# Reading the interface of a minibinder for ribosomal protein uS8

The starting design was a 72-residue helical minibinder set against uS8, a protein of the bacterial small ribosomal subunit.

Target sequence: MSMQDPIADMLTRIRNGQAANKAAVTMPSSKLKVAIANVLKEEGFIEDFKVEGDTKPELELTLKYFQGKSCCRKHSACQPPRSAHL

Starting design: GYERVERRFVRRMSRRTGLSRRQLRRIFRGLAEVIARDMGYNGNPAEFLRARPAARRRMARVARRIVEAAAQ

Structure prediction before any mutation:
């Protein structure tokens, strides 16, 4: 639970949502959160984002997962330097 | 390397957002976790980024773009 840092809370929600295999995470929207979400989408870390509502807008991030090759979740020794042979 | 990218992010964001240095370091580490997980790593993101120049460059680019977006 983020207490005084809504951006750290946003990033924690992304991390926790990915660990729980959620399709999306939501949070209260803000100008800075939207800016971060847009950069994350453009850099390929999330699939998409949208803002809905006008009185209390909510930011929704659609999480991205790699099919069939999430090997490091189950193996701490997934050996990223040698992944070329997988 | 990683520490230089972090210091630059914290300094520039502090001037643009008024967030504390402690909050900004926490934000930077959260971003590093997102990037590391995207690349299949669940351990210490700082160790991962220190070992991978391409990941550090990607982190630096993301950090810079967020600073620029915060200026608007």
């Amino acid at each position: 639970m983020s207490m005084q840092d809504p951006i750290a809370d946003m990033l924690t929600r992304i991390r926790n949502g990915q660990a729980a295999n959620k399709a999306a995470v939501t949070m209260p929207s803000s100008k800075l959160k939207v800016a971060i979400a847009n950069v994350l989408k453009e850099e390929g870390f999330i699939e998409d984002f949208k803002v809905e509502g006008d009185t209390k807008p909510e930011l929704e991030l659609t999480l991205k997962y790699f099919q069939g090759k999430s090997c490091c979740r189950k193996h701490s020794a997934c050996q990223p330097p040698r992944s070329a042979h997988l | 390397g990683y520490e230089r990218v972090e210091r630059r992010f914290v300094r520039r964001m502090s001037r643009r957002t008024g967030l504390s240095r402690r909050q900004l370091r926490r934000i930077f580490r959260g971003l590093a976790e997102v990037i590391a997980r995207d690349m299949g790593y669940n351990g210490n993101p700082a160790e991962f980024l220190r070992a991978r120049p391409a990941a550090r460059r990607r982190m630096a680019r993301v950090a810079r773009r967020i600073v620029e977006a915060a200026a608007q």

The binder's helix 2 lay across target Ile7, Leu11, Arg15 and Phe45. Its helix 4 covered target Ile36 and Val39 and offered arginines to the acidic Glu42 and Glu43. All structures and binding effects here were computed, not measured. Each candidate was built from and compared with the parent, the best design up to that point.

## 1. R26V and R61G

Binder Arg26 touched target Ala8, and Arg61 formed a salt bridge with target Glu43. With both mutations included, the binder was predicted to track the parent closely, and the parent stayed. Val26 still met Ala8 while Gly61 lost contact, suggesting that this salt bridge was dispensable.

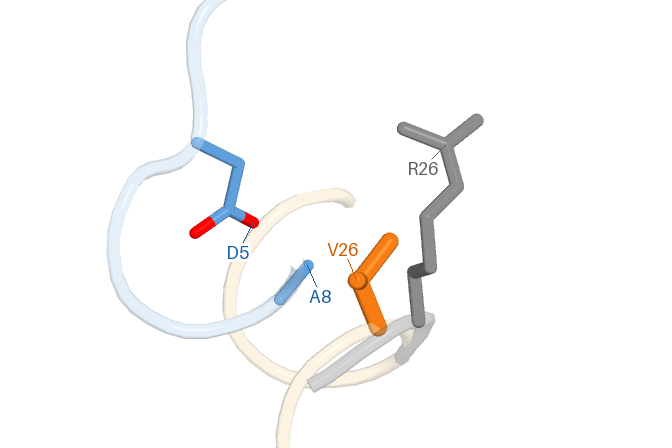
R26V beside target Asp5 and Ala8, with the old side chain gray, the new one orange and target residues blue. These views use one predicted model apiece and draw its polar contacts as dashes; only those that persist from model to model count as bonds in the text.

## 2. L31M, R65A and I66V

Binder Leu31 touched target Leu11, Arg65 paired with target Glu42 and Glu43, and Ile66 covered target Ile36 and Val39. The mutations were predicted to reduce affinity greatly. No reliable pose emerged, so lost charge pairing and thinner packing were only possible explanations.

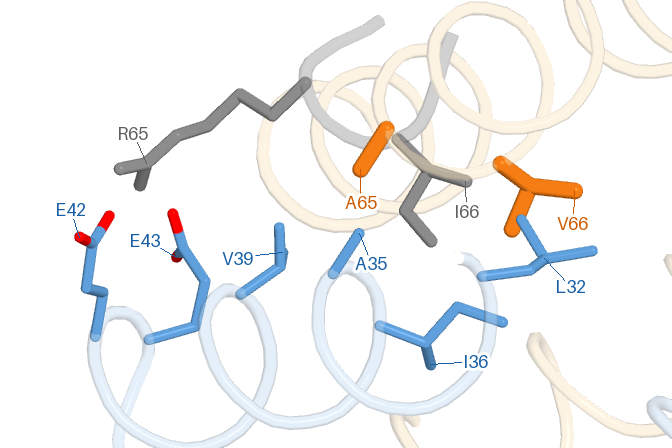
R65A and I66V near target Ile36, Val39, Glu42 and Glu43.

## 3. G40L and R65Y

Binder Gly40, in a loop, had no lasting contact, whereas Arg65 engaged target Val39, Glu42 and Glu43. The variant was modelled as a compromised binder and could not be placed with confidence. Tyrosine cannot form arginine's salt bridges, though the loop mutation may also have mattered.

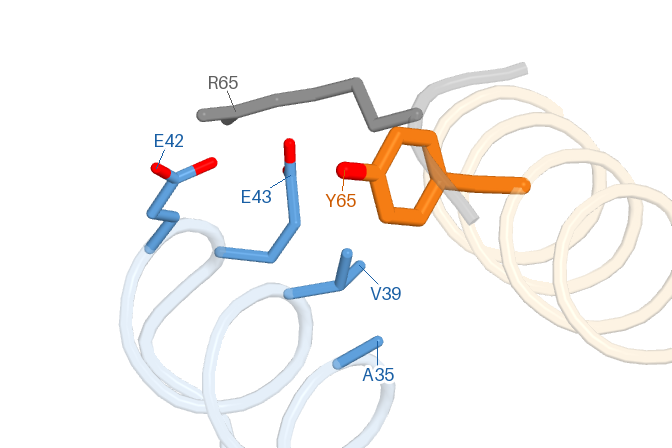
R65Y facing target Val39, Glu42 and Glu43.

## 4. R58M and A71P

Binder Arg58, in helix 4, hydrogen-bonded to the target's Glu43 backbone and touched its Phe45. Ala71, in the binder's tail, had no steady partner. Carrying both mutations, the candidate was expected to outbind the parent, and replaced it. In a shifted pose, Met58 kept the Phe45 contact and Pro71 reached target Lys31 and Leu32, a possible source of the gain.

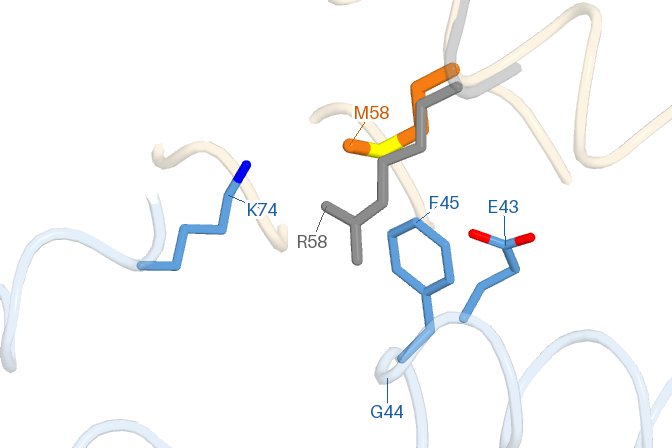
R58M beside target Glu43, Gly44 and Phe45.

## 5. V62R and I66V

In helix 4, binder Val62 touched target Glu43, and Ile66 met target Ile36 and Val39. The pair was predicted to reduce affinity sharply. No dependable pose was found; a long charged side chain and a shortened neighbour may have spoiled the helix's fit.

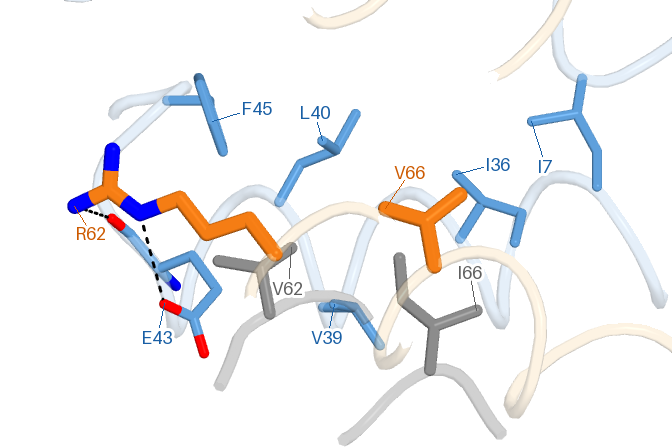
V62R and I66V near target Ile36, Val39, Glu43 and Phe45.

## 6. R37F and D38P

Late in helix 2, binder Arg37 now touched target Gln18, and Asp38 touched target Phe45. The variant behaved computationally as an improved binder and became the parent. The pose moved: Phe37 met target Arg15, Gln18 and Ala19, Pro38 met target Phe66, and binder Val34 gained target Leu11 and Ile14. Nonpolar rings plausibly suited this patch better than charges.

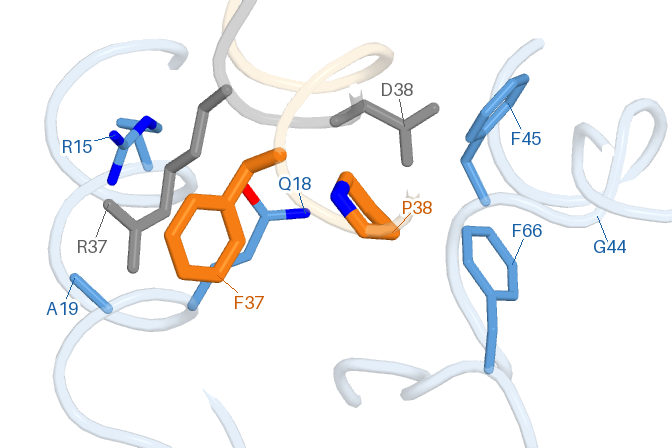
R37F and D38P among target Arg15, Gln18, Phe45 and Phe66.

## 7. L19K, G30L and M58R

The binder's loop residue Leu19 grazed target Leu32, Gly30 in helix 2 scarcely reached target Leu11, and Met58 rested on target Phe45. With these mutations, the candidate was predicted to outbind the parent, and was carried forward. The pose shifted again. Lys19 formed a salt bridge with target Asp5, Leu30 covered target Ala8, Leu11 and Arg15, and Arg58 regained its hydrogen bond to the target's Glu43 backbone. Charge pairing, a filled gap and that bond could each have helped.

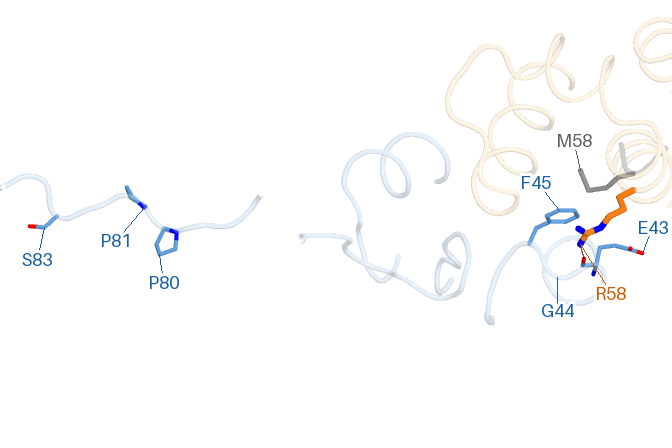
M58R beside target Glu43, Gly44 and Phe45.

## 8. L30G, V34I and F37A

Binder Leu30 and Val34 shared target Leu11 and Arg15, while Phe37 lay against target Gln18 and Tyr65. The mutations were predicted to weaken binding severely. Ile34 kept most of valine's contacts, but Gly30 and Ala37 hardly reached the target, so lost packing was the likely cause.

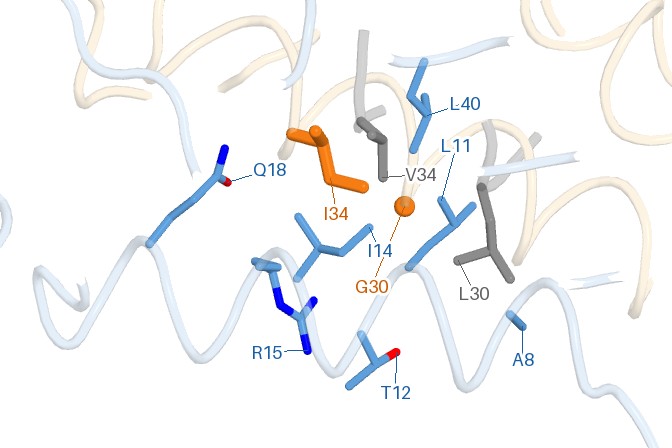
L30G and V34I over target Leu11, Ile14, Arg15 and Gln18.

## 9. L30W and I35G

Binder Leu30 covered target Ala8, Leu11 and Arg15, and Ile35 touched target Phe45. The variant was modelled as a badly compromised binder. Trp30 lost Ala8, and Gly35 only brushed Phe45. Tryptophan may have fitted poorly, while glycine removes packing surface and tends to destabilize helices.

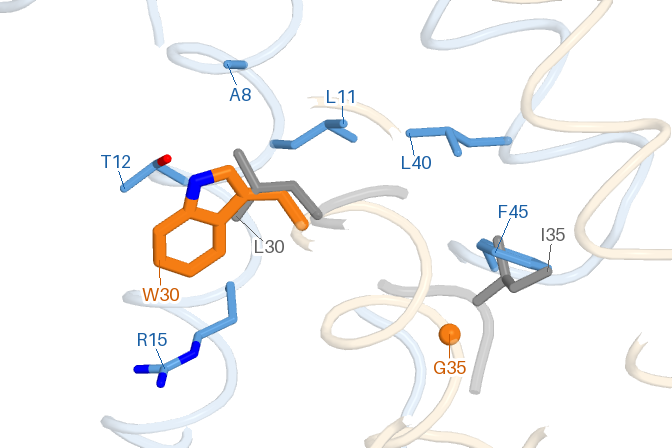
L30W and I35G near target Ala8, Leu11, Arg15 and Phe45.

## 10. I35V and P38N

Binder Ile35 and Pro38 both leaned on target Phe45. With these mutations present, the binder was expected to underperform the parent. Val35 still touched Phe45 and Asn38 hydrogen-bonded to its backbone, but binder Met39 lost hold of it. The polar bond apparently did not repay the reduced nonpolar cover.

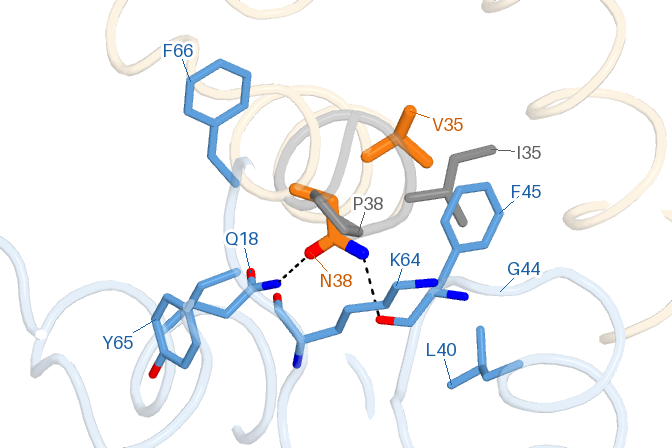
I35V and P38N around target Phe45, Tyr65 and Phe66.

## 11. I35K and R58A

Binder Ile35 and Arg58 touched target Phe45, and Arg58 also bonded to the target's Glu43 backbone. The pair was predicted to reduce affinity. Lys35 still reached Phe45, but Ala58 made no stable contact. Either that loss or a charge beside the aromatic ring could have been responsible.

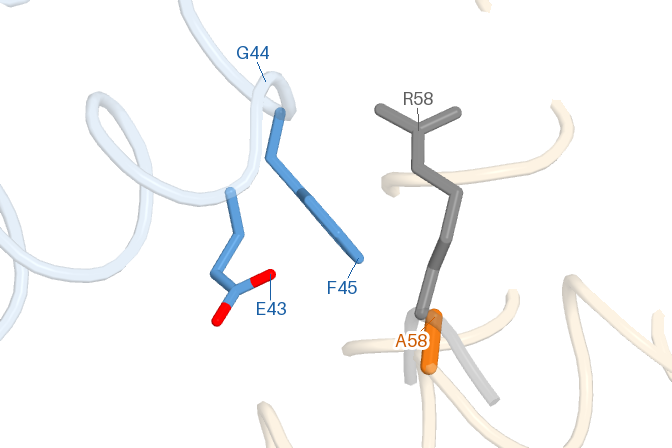
R58A opposite target Glu43, Gly44 and Phe45.

## 12. L30Y, I35V and V62L

Binder Leu30 met target Ala8, Leu11 and Arg15, Ile35 met target Phe45, and Val62 met target Val39, Glu43 and Phe45. The variant came out as a far weaker predicted binder. The new residues kept those partners and Leu62 added target Leu40, although binder Pro38 left Phe45. The contacts did not explain so large a drop.

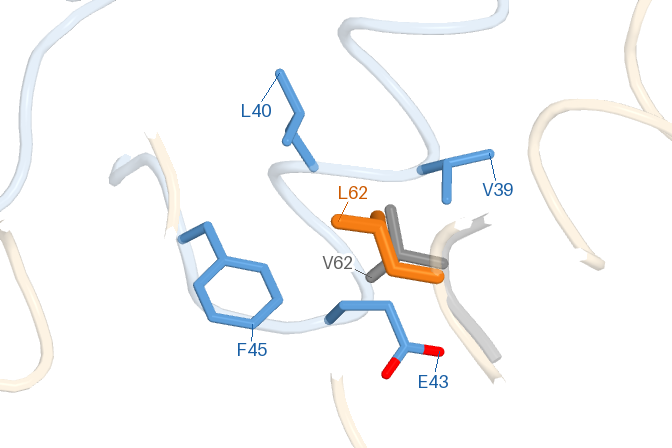
V62L among target Val39, Leu40, Glu43 and Phe45.

## 13. I27V, I35A and F37I

Along helix 2, binder Ile27 touched target Ile7 and Ala8, Ile35 touched target Phe45, and Phe37 touched target Gln18 and Tyr65. With all three mutations, the binder was predicted to fall short of the parent. Val27 lost Ala8, while the other two retained their partners. Smaller side chains probably filled the interface less snugly.

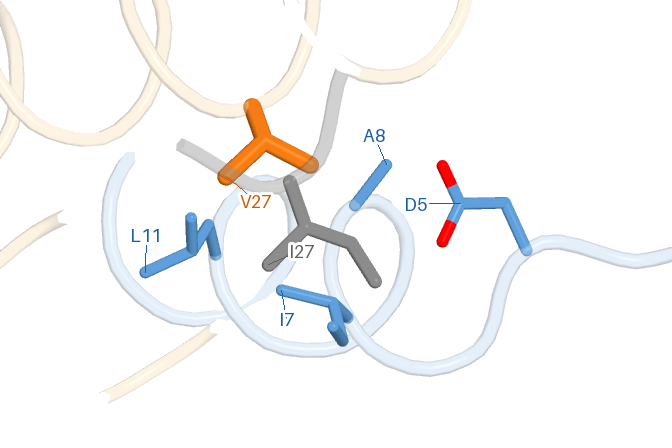
I27V beside target Ile7, Ala8 and Leu11.

## 14. F37L and P38D

Binder Phe37 spanned target Gln18 and Tyr65, and Pro38 sat on target Phe45. These mutations were predicted to lower affinity greatly. Leu37 lost Tyr65, and Asp38 stayed against Phe45 while binder Met39 left it. A missing ring and an acid against a nonpolar surface were both plausible costs.

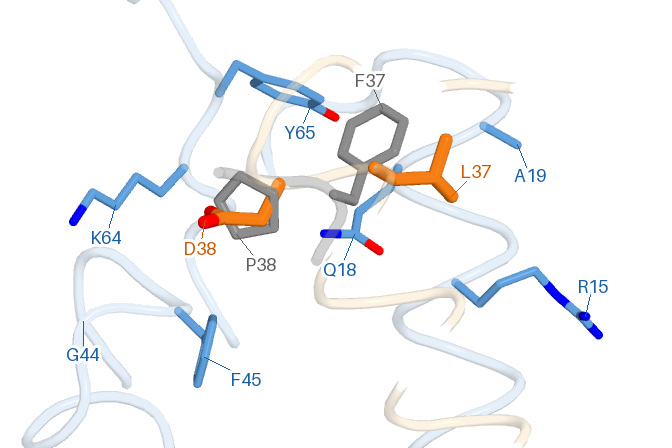
F37L and P38D near target Gln18, Phe45 and Tyr65.

## 15. I27L and F37L

Binder Ile27 contacted target Ile7 and Ala8, and Phe37 contacted target Gln18 and Tyr65. The variant was modelled as a much poorer binder. Leu27 kept its partners, but Leu37 switched to target Arg15, and binder Lys19 lost its salt bridge. Leucine again seemed a poor substitute for the ring, though it was never tested alone.

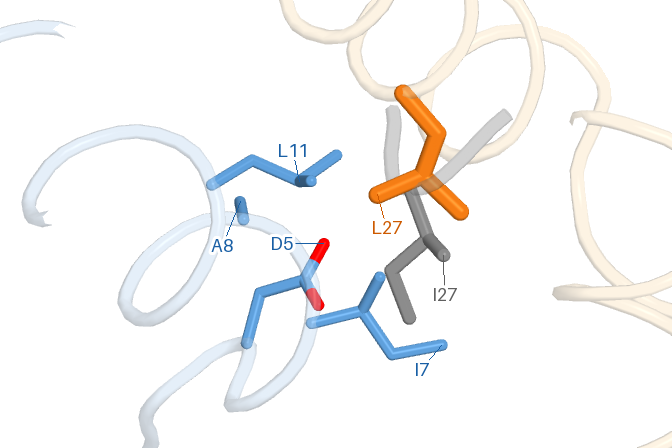
I27L beside target Asp5, Ile7 and Ala8.

## 16. L31Y and F37P

Binder Leu31 rested on target Leu11, and Phe37 on target Gln18 and Tyr65. With this pair included, the binder was expected to fall far behind the parent. Tyr31 only skimmed target Leu11, Leu40 and Phe45. Pro37 kept Gln18 and made a backbone hydrogen bond with target Phe66, but lost Tyr65. Looser packing along helix 2 probably outweighed the new bond.

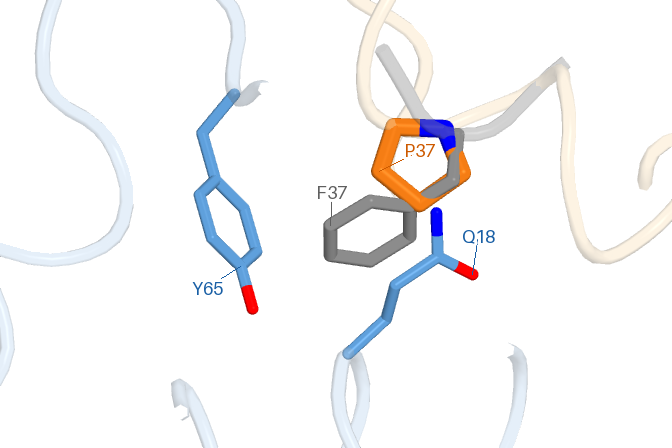
F37P beside target Gln18 and Tyr65.

## What uS8 wants from a binder

The best design was candidate 7, predicted to bind far better than the start. It carried L19K, G30L, R37F, D38P and A71P, with position 58 back at arginine.

Final design: GYERVERRFVRRMSRRTGKSRRQLRRIFRLLAEVIAFPMGYNGNPAEFLRARPAARRRMARVARRIVEAAPQ

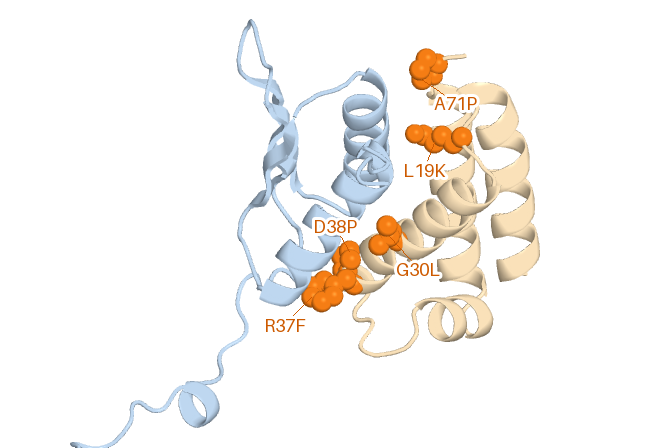
The final complex, with the target pale blue, the binder pale orange and side chains differing from the start as orange spheres.

Because mutations always came in groups, preferences at single positions remain inferences. The predictions favored a nonpolar face on binder helix 2: Ile27, Leu30, Leu31 and Val34 over target Ile7, Ala8, Leu11 and Ile14, an aromatic Phe37 against target Gln18 and Tyr65, and Ile35, Pro38 and Met39 around target Phe45. On binder helix 4, they favored the branched Val62 and Ile66 beside target Val39.

Complementary charges bordered this core, with binder Lys19 at target Asp5, Glu33 at target Arg15, and Arg65 at target Glu42 and Glu43. Binder Arg58 added a hydrogen bond to the target backbone, while Arg61 appeared expendable in the starting design.

The predictions disfavored combinations that shrank the nonpolar side chains, put bulky aromatics at binder position 30 or 31, placed charge at 35, 38 or 62, or gave up Phe37 or Arg65.